Side-chain substitutions in a minibinder against a bacterial DUF4276 family protein

The surface this binder covers on the target, a bacterial DUF4276 family protein, is assembled from helices, a strand and several loops. One part presents a tyrosine among acidic side chains and arginines. Another is a loop of prolines, leucine and glycine, and a third is a helical stretch bearing lysines, leucine, glutamate and glutamine. The binder has 81 residues and meets this surface mainly with its fourth strand and its helix.

Target sequence: MRRIVLFVEDYGHEAFINTLIKRLADENGIEVKIERRSVRGGHGKVITEYQLYLRDLRREMDRLPDLLIAATDANCKGYVERRREIEEKNEEFKNFTIYAIPDPHIERWLLLDSAAFKSVLGKGCDAPDQKCSKNRYKKLLLEAMQNAGVTPPLGGIEYAKDIVNAMNLQRMEQVDTSFGKFLKDIHNKFKEWGQH

Starting binder sequence: MKKQIEDLILDVKIEAEFEYDEEDGKTYVIADIDLIVTDLDGNEIDEYNFYDGYIEVDPDDFDKEYYEEQVIEHYVKKIKE

Structure prediction before any mutation:
């Protein structure tokens, strides 16, 4: 049994990443328990809430997880800058921390595998690499679902579990830098656990 | 909106405004949808931001109760997995 703490920005990040980790653990024969920690007050407080979580973690050193996954969108800063911003807050626990940083937003990750999207919604999609704006990928996800004949009441994040379960994760390592980096980091960690 | 499911109190909070998008020629509802889950003693069990973005619906047809019910249905399905 491996204990994983998942520090997430919102429901959509949790649904995607929790499903992905459970699927990857199962495929590697690793039993996991995932404990979620959410950012209160939304996107703008991720770094502050992460620092508070790390402070609390330090106070309970006998309860350290085997893996900490910290998730936040890159937004318009981009993957490299956002990763540096959150990574620099965690010097003490860096050796068991992996970052999930959708670039620019989690909605793009939901669009990356057109075949998975088609198997769930009935029609494929595109994941264009477009200039960043706050709502662009939310609109693109909604448009892709509407093209498939679905009008999702919650913007499409309610399909995250089904889409992730349908993905070709081996191919996904190679199609997007932000998702590929996360998948590679998780793969390397689970391979490490499988050796000892 | 507050609703009791078993021994949980689900409180859905929606903040909505309307925005005209000149590029699309449409008015969108922009909604920030949160769920706070407490037990019967008032202890916080969960807090979720479910959605923050556009809802493509005519402003005159926007019904908060419909979206509140969608959030509750989705959360109940999630915890029964």
């Amino acid at each position: 049994m491996r204990r994983i703490v998942l520090f997430v920005e919102d429901y959509g990040h949790e649904a995607f990443i929790n499903t992905l980790i459970k699927r990857l653990a199962d495929e590697n024969g690793i039993e996991v328990k995932i404990e979620r920690r959410s950012v209160r007050g939304g996107h703008g407080k991720v770094i502050t809430e992460y620092q508070l979580y790390l402070r609390d973690l330090r106070r309970e050193m006998d309860r350290l997880p085997d893996l900490l996954i910290a998730a936040t969108d890159a937004n318009c800063k981009g993957y490299v800058e956002r990763r540096r911003e959150i990574e620099e807050k965690n010097e003490e626990f860096k050796n068991f921390t992996i970052y999930a940083i959708p670039d620019p937003h989690i909605e793009r990750w939901l669009l990356l595998d057109s075949a998975a999207f088609k198997s769930v919604l009935g029609k494929g999609c595109d994941a264009p690499d477009q200039k960043c704006s706050k709502n662009r990928y939310k609109k693109l996800l909604l448009e892709a679902m509407q093209n498939a004949g679905v009008t999702p009441p919650l913007g499409g994040i309610e399909y995250a579990k089904d889409i992730v379960n349908a993905m070709n994760l081996q191919r996904m390592e190679q199609v997007d830098t932000s998702f590929g980096k996360f998948l590679k980091d998780i793969h390397n960690k689970f391979k490490e656990w499988g050796q000892h | 909106m507050k609703k009791q499911i078993e021994d949980l109190i689900l409180d859905v909070k929606i903040e909505a405004e309307f925005e005209y998008d000149e590029e699309d020629g449409k008015t969108y509802v922009i909604a920030d949808i949160d769920l706070i889950v407490t037990d019967l003693d008032g202890n916080e069990i969960d807090e979720y931001n479910f959605y923050d973005g556009y809802i493509e619906v005519d402003p005159d047809d926007f019904d908060k109760e419909y979206y509140e019910e969608q959030v509750i249905e989705h959360y109940v399905k999630k915890i029964k997995e």

All the structures and binding outcomes here come from computation, and none has been measured. Each design is built on the running best, initially the starting binder, and compared with it.

1. Modelling E81W suggests unchanged binding to the target. Glu81, the binder's last residue, forms a salt bridge with target Lys161, whereas tryptophan only grazes that lysine. Binder Tyr48 also stops packing against target Glu14. The terminal salt bridge appears dispensable, as exposed ion pairs often are, and the substitution is not kept.

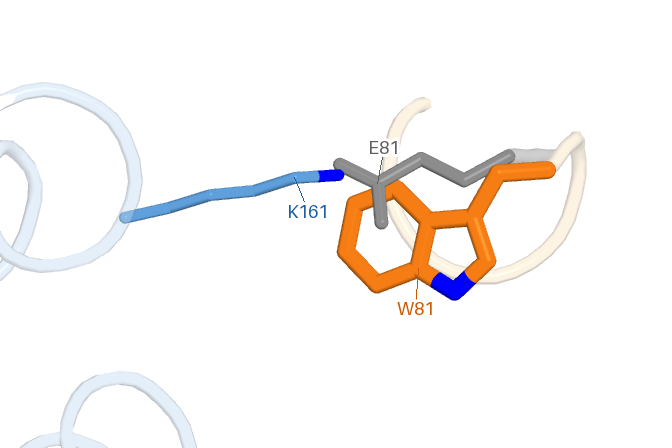
E81W beside target Lys161, with the old side chain in gray, the new one in orange and the target in blue. In every panel, a dashed line is a polar contact in that particular model; some don't hold up in repeat predictions, and the text doesn't count them.

2. The predicted outcome for Y48F+D52F, with the running best as the point of comparison, is a wash. Both positions lie on strand 4. Binder Tyr48 packs against target Tyr11, Glu14 and Arg36 and hydrogen bonds to the latter two, while phenylalanine, lacking the hydroxyl, keeps only Tyr11. Binder Asp52 hardly reaches target Asn135 and Lys138, but Phe52 settles against target Leu154, which binder Tyr51 leaves. A gain and a loss may be cancelling, though the pair cannot establish that. Neither substitution is kept.

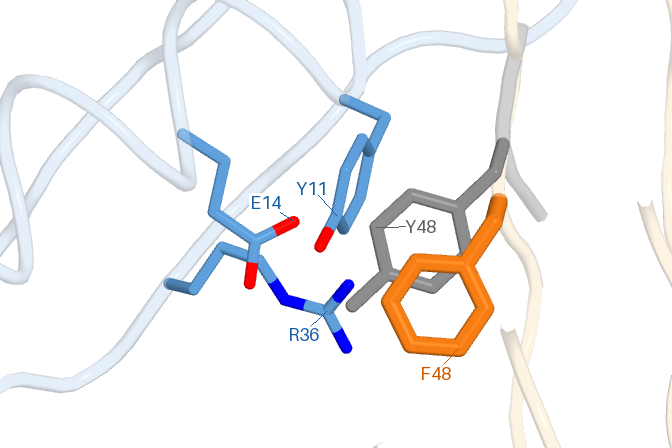
Y48F with target Tyr11, Glu14 and Arg36.

3. H74F neither helps nor hurts computed binding. On the binder's helix, His74 lies against target Leu154 and Glu158, and phenylalanine does the same. One flat ring seems to stand in for the other, and the running best keeps its histidine.

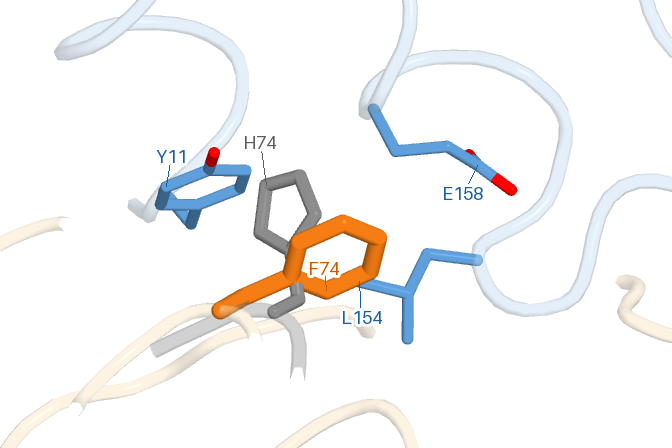
H74F with target Tyr11, Leu154 and Glu158.

4. Variant E47Y+Y48E is predicted to preserve affinity. Both strand 4 positions nevertheless lose regular contact with the target, including the salt bridge from binder Glu47 to target Arg40. The binder shifts, giving up its backbone hydrogen bond to target Tyr11, while its Glu19 and Glu23 pair with target Lys134 and Arg136. Those new bridges may compensate, so this says little about tolerance in the original pose. The pair is not carried forward.

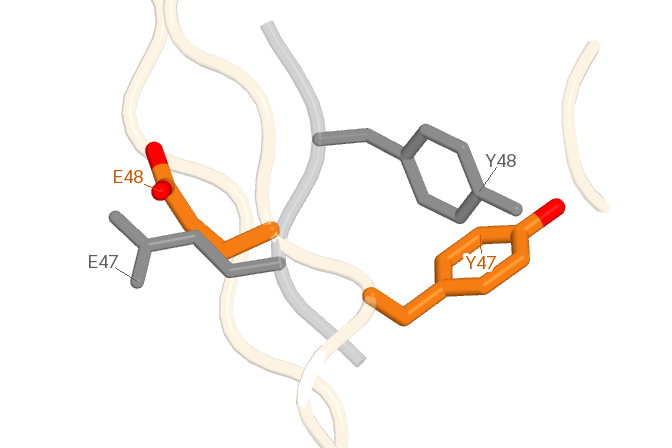
E47Y+Y48E, with the old binder superimposed on the new pose.

5. The calculation for N49M points to unchanged binding. Binder Asn49, on strand 4, rests against target Asp10 and shares a backbone hydrogen bond with target Tyr11. Methionine retains both and also reaches target Gly42. Elsewhere, binder Tyr28 gains target Leu142 and binder Asp24 loses its bridge to target Lys139. A position that works through its backbone plausibly has some freedom of side chain. Asn49 stays.

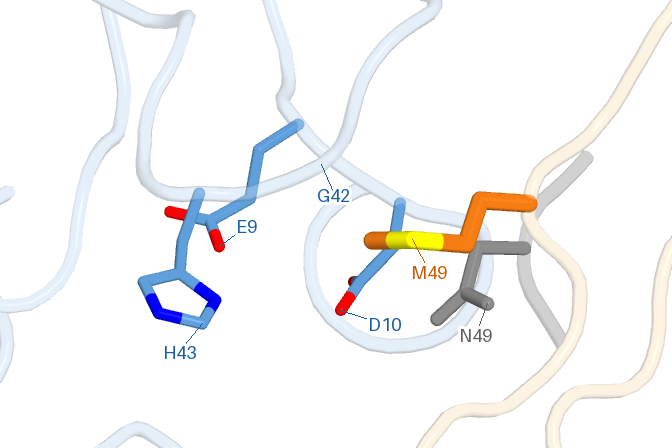
N49M with target Glu9, Asp10, Gly42 and His43.

6. Against the running best, E47I+H74R is a large predicted loss. Isoleucine cannot make the salt bridge from binder Glu47 to target Arg40, and arginine puts a flexible, charged chain where the binder's His74 ring meets target Leu154 and Glu158. The binder can no longer be placed reliably, so the new contacts are unknown and either substitution could be responsible. Both are dropped.

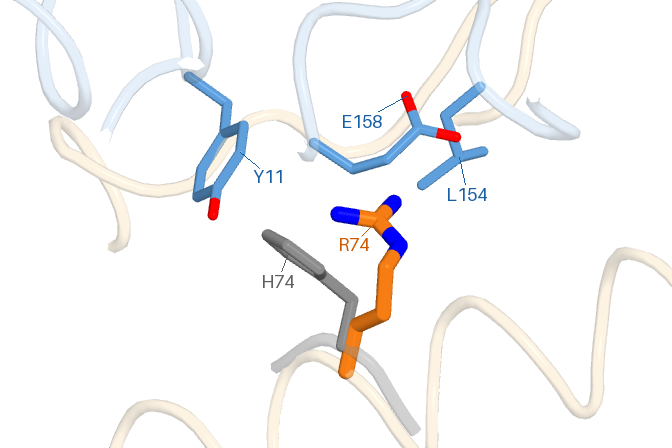
H74R with target Tyr11, Leu154 and Glu158, the variant superimposed on the earlier design's pose.

7. Y48R+Y51F hurts modelled binding. In the running best, binder Tyr48 sits against target Tyr11, Glu14 and Arg36, and binder Tyr51, further along the strand, covers target Leu154 and Gly155. Arginine might be repelled by target Arg36, while phenylalanine removes only a hydroxyl. The variant's placement is too uncertain to test that idea, and the starting binder remains the running best.

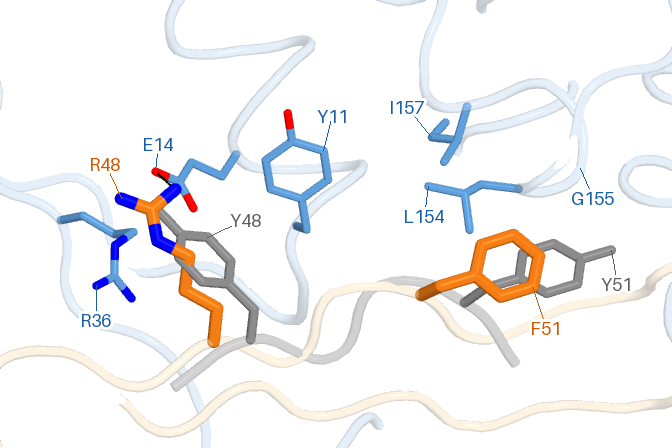
Y48R+Y51F with target Tyr11, Glu14, Arg36, Leu154, Gly155 and Ile157.

8. Variant D52I is predicted to enhance affinity. A binder aspartate that only skims target Asn135 and Lys138 becomes an isoleucine packed against target Leu154. Its neighbours adjust: binder Tyr51 moves from target Leu154 and Gly155 to His43, binder Ile55 meets target Leu142, and binder Glu47 gains a backbone hydrogen bond to target Arg36, although binder Tyr48 loses its hydrogen bond to target Glu14. Isoleucine favors strands and offers leucine a nonpolar partner, which probably explains the gain. Phenylalanine reaches the same leucine in design 2 without benefit, but it differs in shape and comes with Y48F. D52I joins the running best.

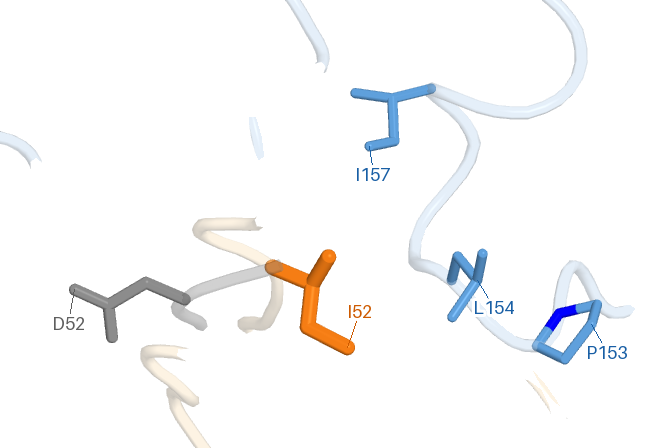
D52I with target Pro153, Leu154 and Ile157.

9. Modelling N49I suggests no real change in binding. Binder residue 49 keeps its backbone hydrogen bond with target Tyr11, and isoleucine adds no contact. As with methionine, the main chain seems to be what counts here. The substitution is not kept.

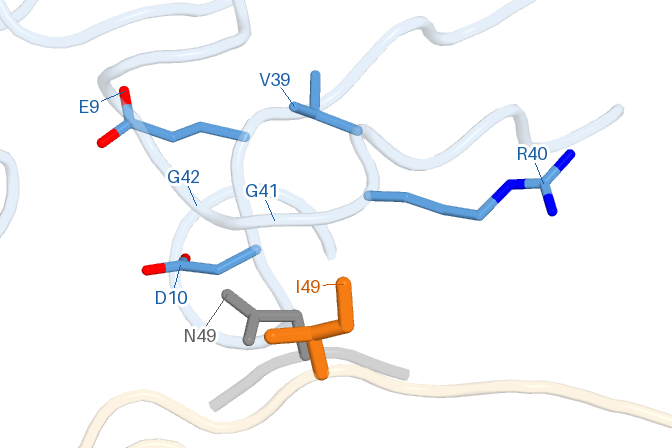
N49I with target Glu9, Asp10, Val39, Arg40, Gly41 and Gly42.

10. The computed outcome for Y48D, relative to the running best, is a loss. The binder's tyrosine spans target Tyr11, Glu14 and Arg36. Aspartate still touches Tyr11 and even forms a salt bridge with Arg36, but it brings a negative charge close to Glu14, and binder Lys78 ends up near the likewise positive Arg36. Repulsion and reduced packing probably outweigh the new bridge. The glutamate in design 4 may escape this cost because that binder shifts. Tyr48 stays.

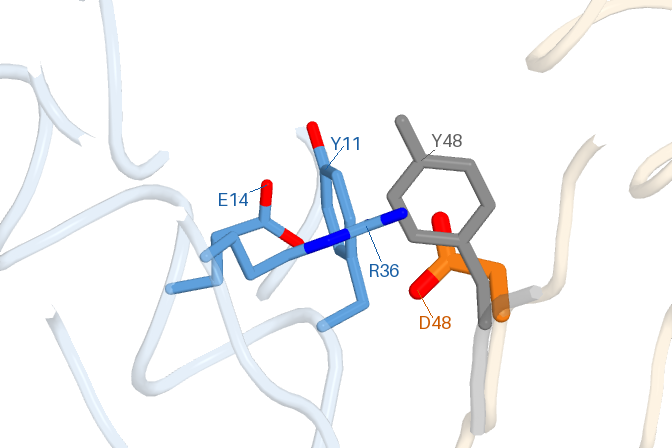
Y48D with target Tyr11, Glu14 and Arg36.

11. E19L+D24L weakens predicted binding. Binder Glu19, on strand 2, has only a glancing contact with target Asn135, while Asp24, in a binder loop, forms a salt bridge with target Lys139. No dependable arrangement emerges for the leucine variant. Removing two acids near a lysine-rich surface could be the cause, but their effects cannot be separated, and both substitutions are dropped.

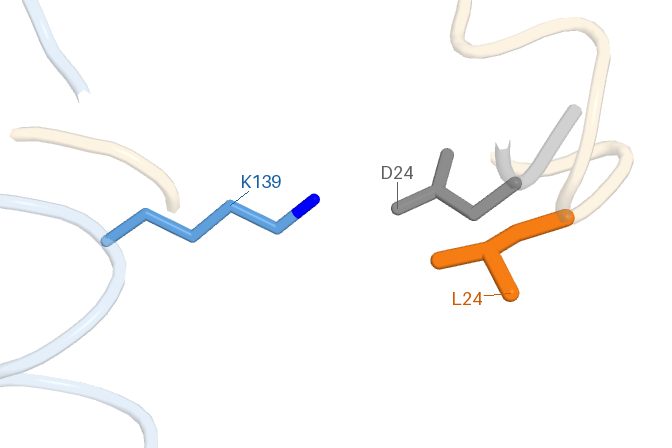
D24L with target Lys139.

12. Variant Y28D+F50R is expected to lower affinity sharply. Binder Tyr28, on strand 3, just brushes target Lys139, and binder Phe50, on strand 4, packs against target Tyr11. Both rings give way to charges, and the resulting complex is too uncertain to read. Burying arginine at an aromatic contact could be costly, as could placing aspartate, a poor strand former, in the sheet. Neither is kept.

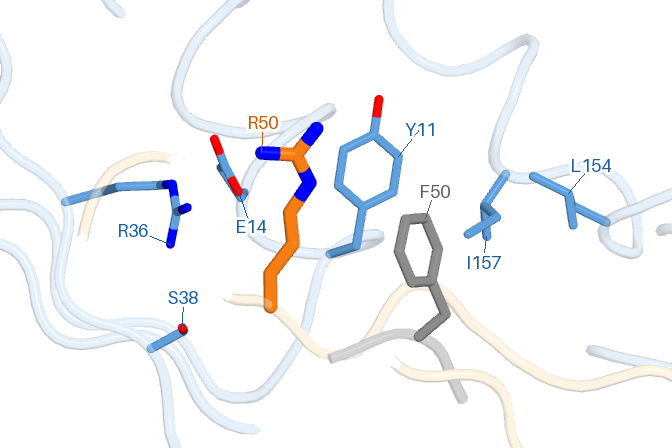
F50R with target Tyr11, Glu14, Arg36, Ser38, Leu154 and Ile157, the variant superimposed on the earlier design's pose.

13. Modelling E56D+Y75I suggests much better binding to the target. Binder loop position 56 makes no consistent target contact here with either acid. On the binder's helix, Tyr75 has none either, but Ile75 packs against target Tyr11. Binder Phe50 also gains target Ile157, and binder Glu19 hydrogen bonds to target Asn135. The smaller isoleucine may let the nonpolar surfaces fit more closely, but neither substitution is tested alone, so the credit belongs to the pair. Both enter the running best.

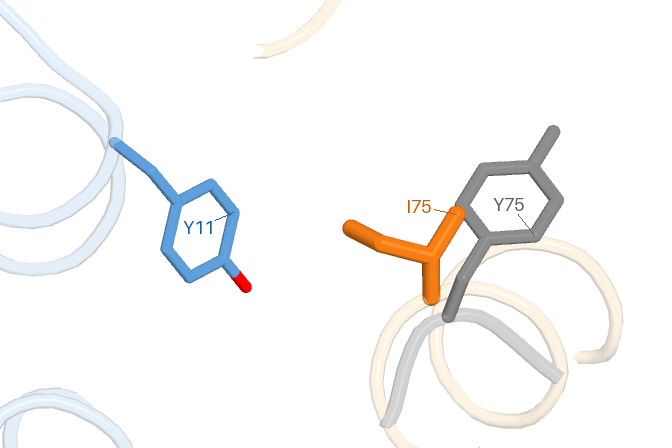
Y75I with target Tyr11.

14. Set beside the running best, D46W+Q70L is a heavy predicted loss. Binder Asp46, on strand 4, forms a salt bridge with target Arg36, which tryptophan scarcely contacts. On the helix, leucine lies against target Pro153 just as binder Gln70 does. Binder Ile30 also loses target Asn135. The missing salt bridge is the most visible suspect, although Q70L cannot be cleared. Both are dropped.

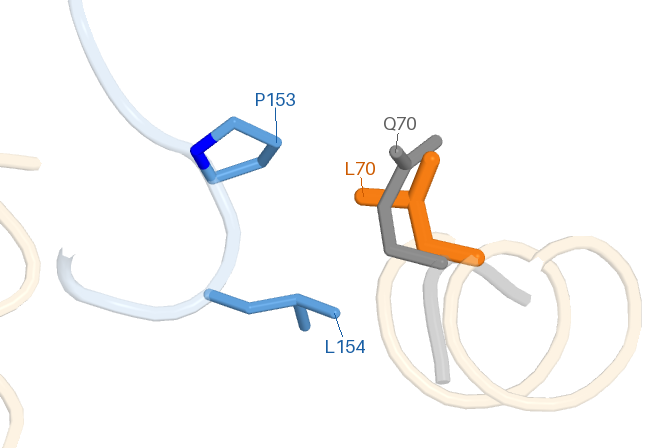
Q70L with target Pro153 and Leu154.

15. D24N+Y54F helps computed binding. Binder Asp24 pairs with target Lys139 but also sits near the negative charge of target Glu143. Neutral asparagine gives up the bridge and hydrogen bonds to that glutamate. On strand 4, binder Tyr54 by now packs against target Pro153 and hydrogen bonds to its backbone, whereas phenylalanine lies against target Leu154. Binder Glu44 loses a bridge to target Arg40. Relief of repulsion, nonpolar packing or both may account for the gain, and the pair is carried forward.

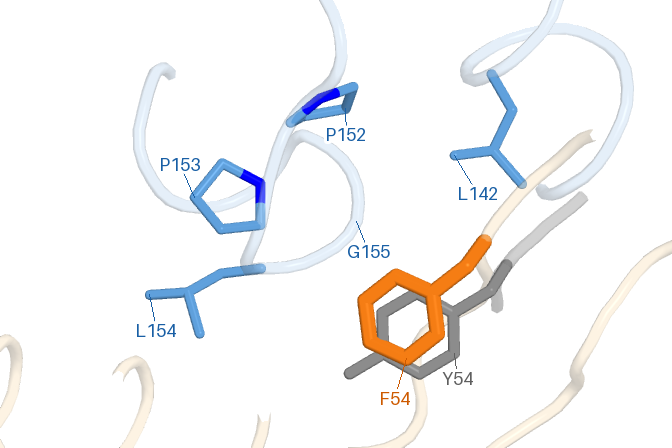
Y54F with target Leu142, Pro152, Pro153, Leu154 and Gly155.

16. Variant G53I+V71F is predicted to reduce affinity greatly. Binder Gly53, on strand 4, sits just within reach of target Lys138, Leu142 and Gly155, and isoleucine there presses against Lys138 and Lys139. Position 71 on the binder's helix contacts target Leu154 as either valine or phenylalanine. Binder Tyr51 gains a hydrogen bond to target Asn135, but binder Glu19, Asn24 and Lys26 lose theirs to target Asn135, Glu143 and Gln146, respectively. Added bulk at either site may wedge these surfaces apart. Neither substitution is kept.

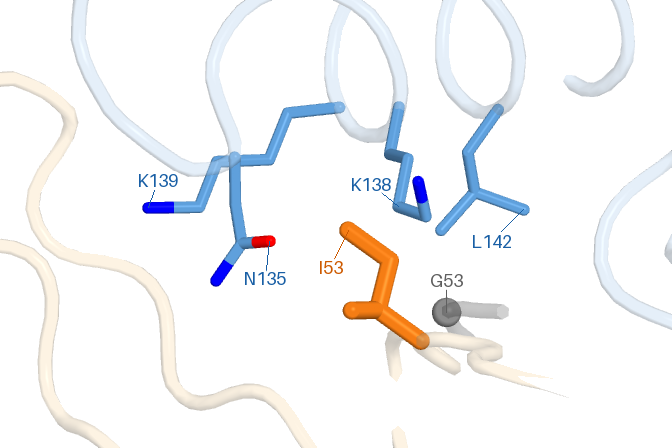
G53I with target Asn135, Lys138, Lys139 and Leu142.

The best overall is design 15, which carries D24N+D52I+Y54F+E56D+Y75I. It is predicted to bind far better than the starting binder, and its interface is modelled with confidence.

Final binder sequence: MKKQIEDLILDVKIEAEFEYDEENGKTYVIADIDLIVTDLDGNEIDEYNFYIGFIDVDPDDFDKEYYEEQVIEHIVKKIKE

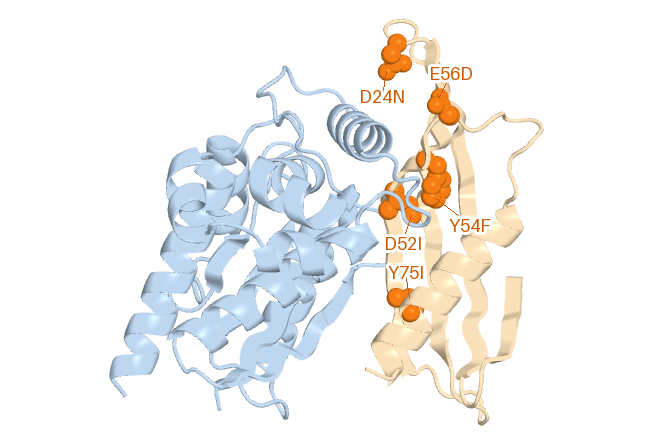
The whole final complex, with the target in pale blue, the binder in pale orange and the side chains that differ from the start as orange spheres.

For this target, the predictions favor a nonpolar center over its Tyr11, Leu154 and Ile157. The binder supplies aromatic rings at 48, 50 and 54, branched aliphatic side chains at 52, 71 and 75, and a ring at 74, where histidine and phenylalanine fare alike. Tyr48 and Ile52 have the most direct support, since single substitutions test them, while the case for Phe50, Phe54, Val71 and Ile75 rests on pairs. Binder position 49 holds target Tyr11 through the backbone and accepts several side chains, and the terminal acid at 81 appears optional.

Around that center, the predictions favor matched polar partners: binder acids at 46 and 47 for target Arg36 and Arg40, acids at 19 and 21 for target Lys139, and a neutral amide at 24 for target Glu143. They argue against aspartate at binder position 48, close to target Glu14. With the caution due to paired substitutions, they also argue against replacing the binder's rings at 28, 50 and 74 with charges, swapping its interface acids at 19, 24, 46 and 47 for hydrophobic residues, and enlarging its Gly53 and Val71 together.